The target was an ANTAR domain-containing protein from Actinomycetes.

Target sequence: MGTSSELNGVLSERHVIAIAVGMLMQRCKLRRIDATRRLTQVATVSKVSMFDAASLLIDTHPRPLRPEYN

Starting antibody Fv, numbered sequentially along each chain: VH: QVQLVQSGAEVKKPGASVKVSCKGSGYTFTDDYMHWVRQAPGQRLEWIGEIDPEDGSTRYNQKFKGRVTLTVDISASTAYMELSSLRSEDTAVYYCARYFLPPGAFDIWGQGTLVTVSS VL: DVVMTQSPLSLPVTPGEPASISCRSSQSLQSLLGNNKLNWYLQKPGQSPQLLIYGAKYQFSGVPDRFSGSGSGTDFTLKISRVEAEDVGVYYCMQDLHLPWTFGQGTKVEIK

All structures and binding effects described here were computed, not measured.

Once light W101→F was adopted in CDR-L3, the antibody was predicted to bind more tightly. The tryptophan had only grazed target T60, whereas the phenylalanine rested against target H61, and heavy Y33 gained contact with target R63. The smaller ring probably fitted better beside this target loop. This mutant became the running best.

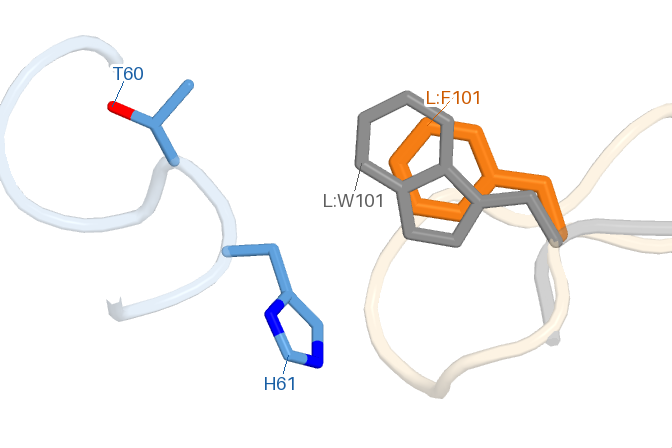
Light W101→F near target T60 and H61, with the old side chain in gray, the new one in orange and target residues in blue. Throughout, dashed lines are the polar contacts of just the one model drawn; the text goes by what most predictions agree on, which may be fewer bonds.

Our model estimated that heavy P102→L in CDR-H3, together with light A56→G in CDR-L2, boosted binding. The leucine kept the proline's hydrophobic contacts with target V42 and L57 and traded L24 for L56. Heavy L101 moved its backbone hydrogen bond from target R38 to T60, and heavy D32 lost its salt bridge to R38. Light position 56 had no lasting target contact before or after, but neither mutation was tested alone, so the credit could not be divided. Both were carried forward.

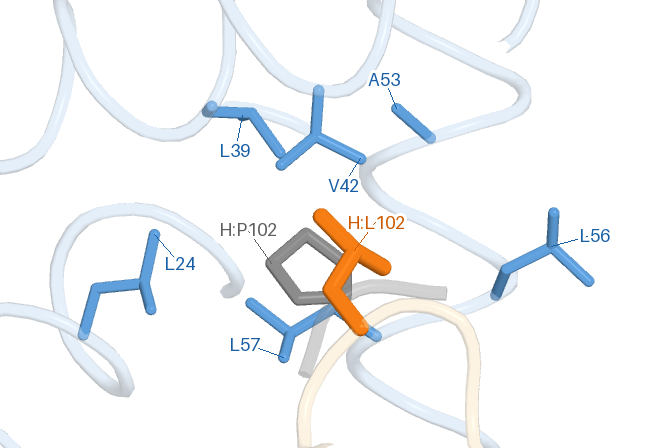
Heavy P102→L among target L24, L39, V42, A53, L56 and L57.

In the prediction, heavy E54→Q in CDR-H2 rendered the antibody no more or less sticky toward the target. A salt bridge to target K29 gave way to contact with target R27 and a hydrogen bond to its backbone, apparently an even exchange. The running best kept its glutamate.

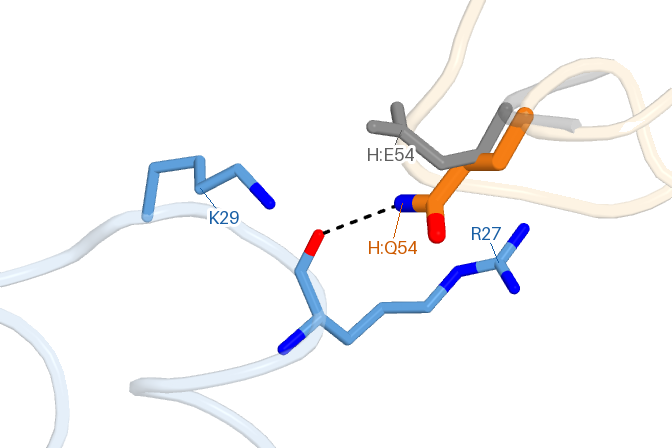
Heavy E54→Q beside target R27 and K29.

Light L99→V in CDR-L3, compared with the running best, was predicted to preserve affinity. Neither side chain engaged the target consistently, so shortening the leucine presumably cost nothing at the interface. The mutation was not retained.

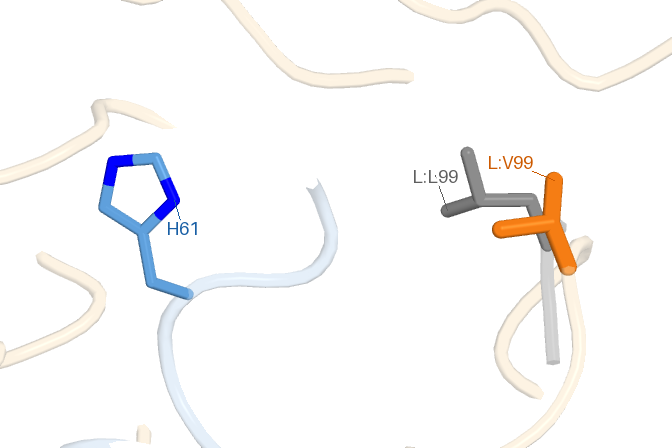
Light L99→V, shown with target H61.

The next mutant combined heavy L102→M with light F60→Y, and its modelled hold on the target was neither tighter nor looser. The flexible methionine reached target L24, R38 and L39 but left L56, while heavy L101 lost touch with target L57. These gains and losses may have cancelled. Light position 60, in CDR-L2, made no stable contact with either ring. Neither mutation was kept.

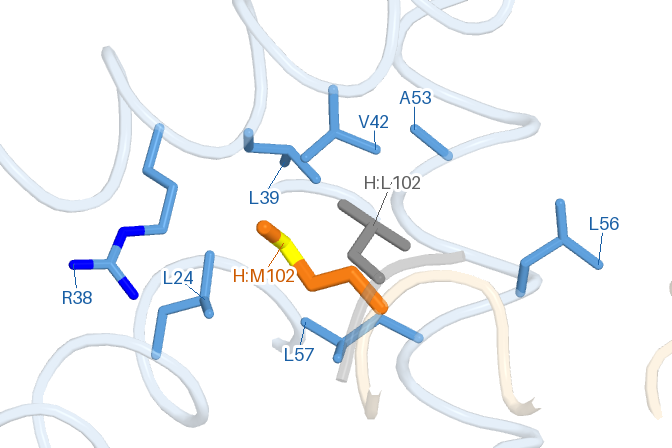
Heavy L102→M among target L24, R38, L39, V42, L56 and L57.

When heavy D52→Q was introduced into CDR-H2 of the running best, predicted binding declined. The aspartate had formed a salt bridge with target R27, whereas the neutral glutamine merely brushed R27 and R63. The backbone of heavy D31 also lost its hydrogen bond to R27, suggesting that the negative charge helped position this arginine for its other partners. The aspartate stayed.

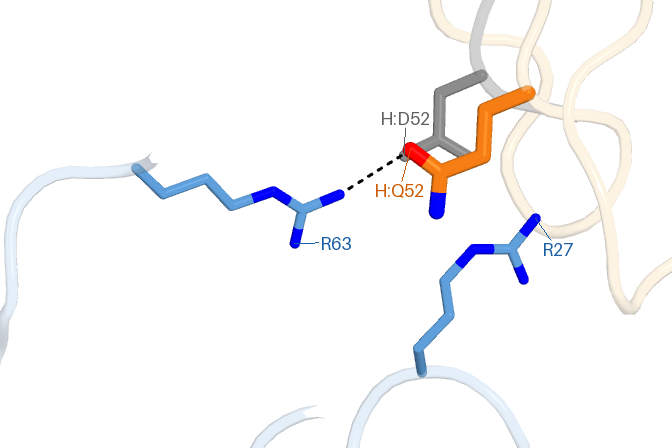
Heavy D52→Q near target R27 and R63.

With heavy L102→F in place, the antibody was expected to bind about as before. The ring kept the contacts with target V42, L56 and L57 and extended to S46 and A53, but light Y54, a framework residue, lost its hydrogen bond to S46. That loss may have offset the broader packing, and the running best was unchanged.

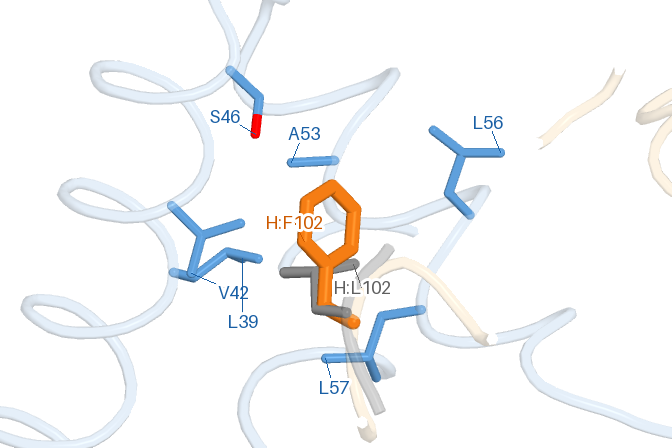
Heavy L102→F among target V42, S46, A53, L56 and L57.

Our model estimated that light S31→T in CDR-L1 strengthened binding. Threonine preserved the serine's hydrogen bond to target D59 and also nestled against that residue. Its extra methyl group plausibly made the fit snugger without sacrificing the hydroxyl. This mutant became the running best.

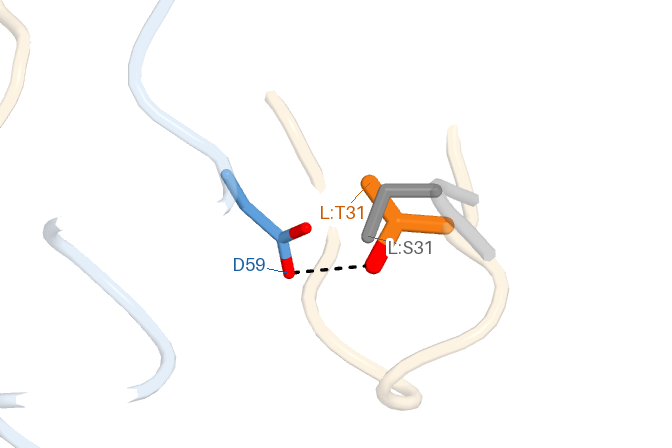
Light S31→T beside target D59.

Light Y58→K in CDR-L2 rendered the modelled antibody less sticky toward the target. The tyrosine had covered target V48 and L56, while the lysine reached only L56. Elsewhere, heavy R59 and Y99 lost their contacts with target H61. A slender, charged side chain was probably a poor substitute for a broad ring on this hydrophobic patch, and the mutation was dropped.

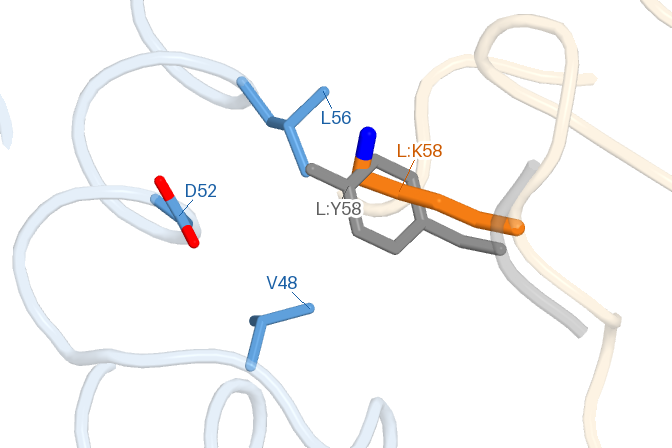
Light Y58→K near target V48, D52 and L56.

Heavy D32→W in CDR-H1 with heavy Y99→N in CDR-H3, compared with the running best, was predicted to reduce affinity sharply. Heavy position 32 only skimmed target R27 with either side chain. The tyrosine had lain against target T60 and H61, but the asparagine scarcely reached T60, and heavy R59 lost its hydrogen bond to H61. Losing the ring was a plausible cause, although the bulky tryptophan could also have done harm. Both were discarded.

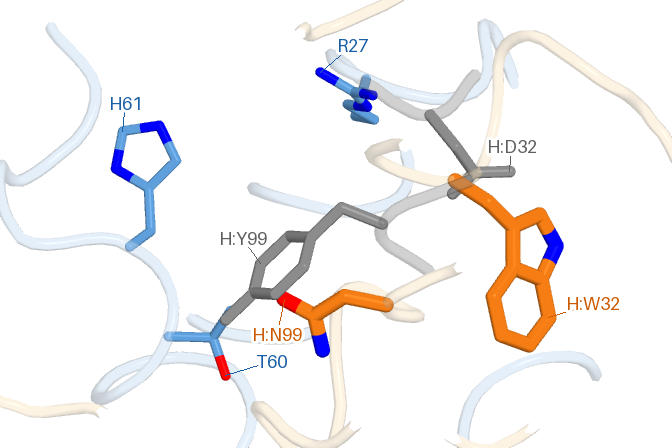
Heavy Y99→N and heavy D32→W with target R27, T60 and H61.

The next mutation was light L33→I in CDR-L1, and the computed hold on the target was looser. Leucine had spanned target S55, I58 and D59 along a helix, whereas isoleucine missed S55. The two side chains are equal in size, so branching closer to the backbone probably spoiled the fit. The leucine was retained.

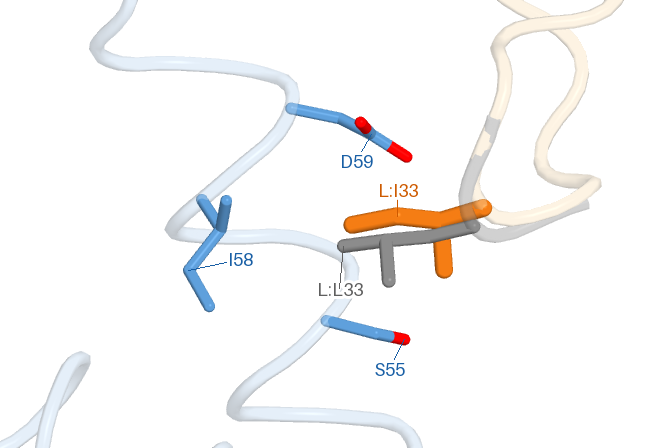
Light L33→I beside target S55, I58 and D59.

When heavy F100→T was introduced into CDR-H3 of the running best, predicted binding held steady. Both side chains made only glancing contact with target T60, which may explain why so large a change in size mattered so little. The mutation was set aside.

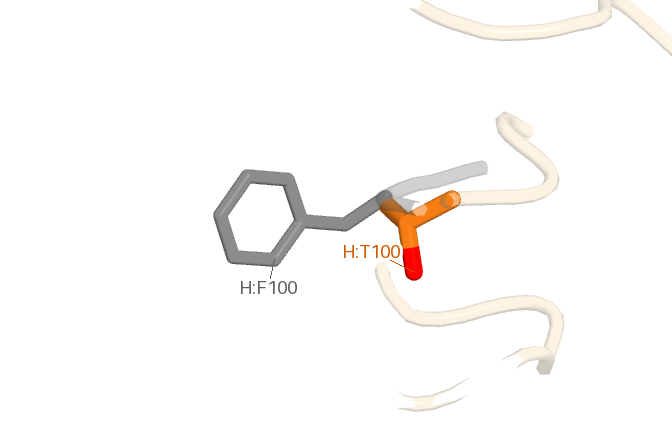
Heavy F100→T, with no target residue close enough to be drawn.

Once heavy E54→Q and heavy L102→F were made together, the antibody was predicted to bind more tightly. The glutamine again exchanged the salt bridge to target K29 for a hydrogen bond to the backbone of target R27. The phenylalanine touched target V42, S46, A53, L56 and L57, where the leucine had by then held only V42 and L57. Heavy Y33 gained a hydrogen bond to R27, while heavy Y99 lost contact with target H61 and light Y54 lost its bond to S46.

Each mutation had been neutral alone, before light S31→T was added. Small benefits may have accumulated, or the altered background may have mattered. The double mutant became the running best.

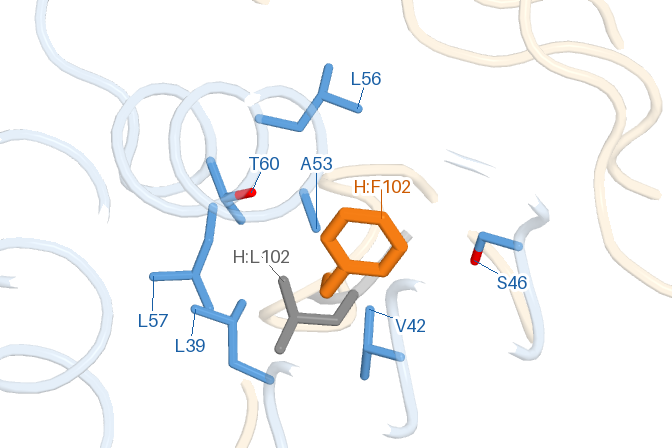
Heavy L102→F surrounded by target L39, V42, S46, A53, L56, L57 and T60.

Our model estimated that heavy P103→T in CDR-H3 boosted binding. Neither residue did more than graze target T60, but the neighbours shifted. Heavy L101 gained contact with target L57, and heavy F102 moved from target A53 and L56 toward L24 and R38. Light K37, meanwhile, lost touch with target D59. Removing the rigid proline perhaps let the loop settle more comfortably against the target's helices. The mutation was carried forward.

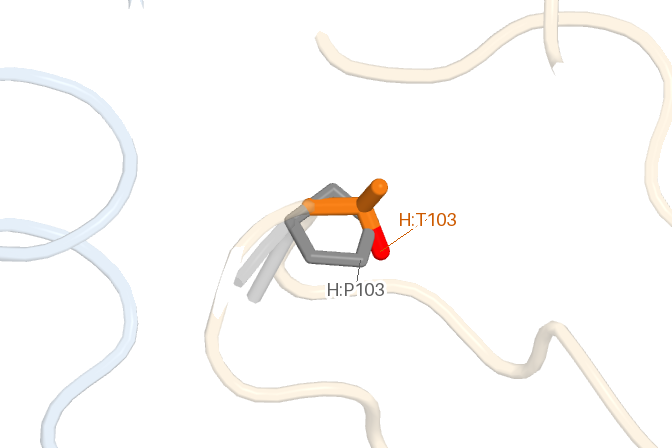
Heavy P103→T, with no target residue near enough to appear.

In the prediction, heavy F102→G combined with light L32→P rendered the antibody less sticky. The ring had sat among target L24, R38, L39, V42 and L57, whereas glycine hardly reached V42. The antibody shifted on the target, and although some contacts formed elsewhere, heavy G104 lost its backbone hydrogen bond to target T60. Vacating the hydrophobic patch probably hurt, but the proline could also have distorted CDR-L1 without engaging the target itself. Neither mutation was kept.

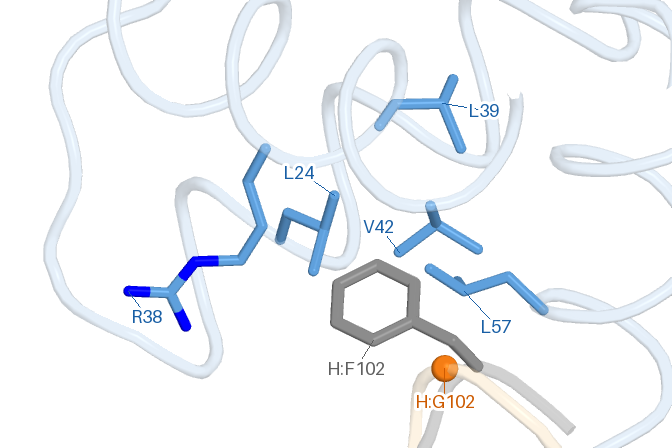
Heavy F102→G among target L24, R38, L39, V42 and L57.

Light Q30→L in CDR-L1, compared with the running best, was predicted to leave affinity about the same. This position had no persistent target contact with either residue, so the added hydrophobic surface apparently found no partner. The glutamine stayed.

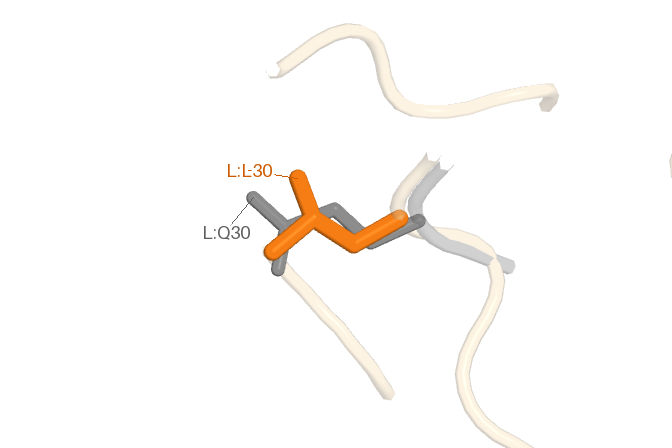
Light Q30→L, with no target residue within drawing range.

The next mutant paired heavy F100→M with light N35→F, and its computed hold on the target was far looser. In CDR-L1, the asparagine had hydrogen-bonded to target D59 and to both the side chain and backbone of target S55. Phenylalanine lay against target D52, S55 and L56 but could form none of those bonds. The methionine made only faint contact, while heavy L101 and G104 lost their backbone bonds to target T60, with L101 turning to target H61. Since heavy position 100 had tolerated threonine, losing the asparagine was the likelier cause, though it was never tested alone. Both mutations were rejected.

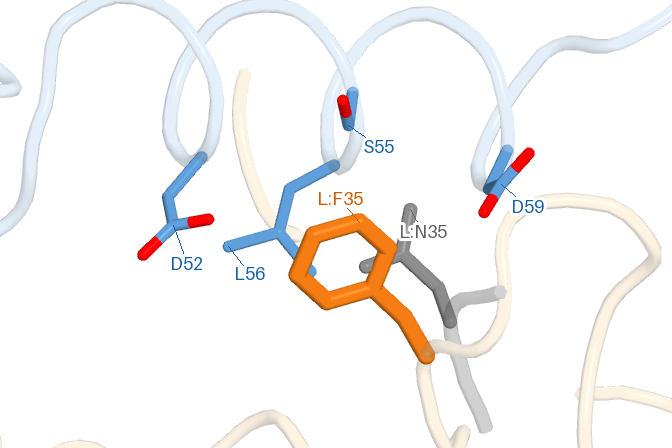
Light N35→F near target D52, S55, L56 and D59.

The best design overall carried heavy E54→Q, P102→F and P103→T with light S31→T, A56→G and W101→F. It was predicted to bind far better than the starting antibody, and its interface was modelled with confidence.

Final design: VH: QVQLVQSGAEVKKPGASVKVSCKGSGYTFTDDYMHWVRQAPGQRLEWIGEIDPQDGSTRYNQKFKGRVTLTVDISASTAYMELSSLRSEDTAVYYCARYFLFTGAFDIWGQGTLVTVSS VL: DVVMTQSPLSLPVTPGEPASISCRSSQSLQTLLGNNKLNWYLQKPGQSPQLLIYGGKYQFSGVPDRFSGSGSGTDFTLKISRVEAEDVGVYYCMQDLHLPFTFGQGTKVEIK

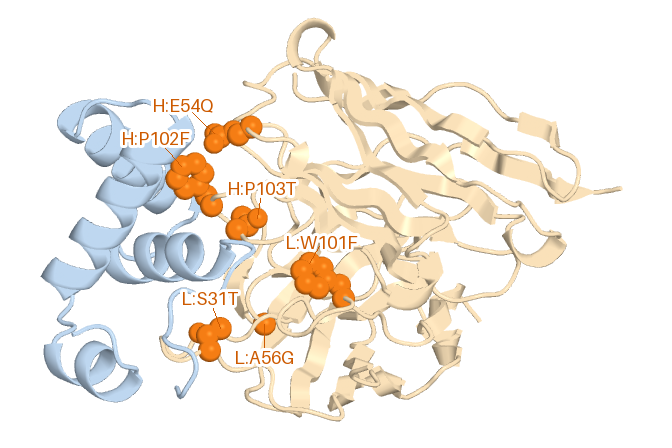
The final complex, with the target in pale blue, the antibody in pale orange and the side chains that differ from the start as orange spheres.

For this target, the predictions favored a hydrophobic anchor supported by polar contacts. Heavy position 102 supplied the anchor, ending as a phenylalanine among target L24, R38, L39, V42 and L57, although leucine and methionine had served comparably in an earlier background. Heavy L101 lay alongside it, and threonine was preferred to proline at heavy 103. Target R27 was best met by a negative charge at heavy 52, with hydrogen bonds from heavy Y33, Q54 and the backbone of T30 and D31. Near target T60 and H61, the favored designs had aromatic rings: tyrosine at heavy 99, and phenylalanine rather than tryptophan at light 101.

Along the target helix from S55 to D59, the predictions favored small hydrogen-bonding side chains at light T31 and N35, with leucine at light 33 and the ring of light Y58 over target V48 and L56. They argued against glutamine at heavy 52, lysine at light 58 and isoleucine at light 33. Less certainly, because the evidence came from double mutants, they also argued against stripping the rings from heavy 99 or 102, or replacing light N35 with a bulky nonpolar residue.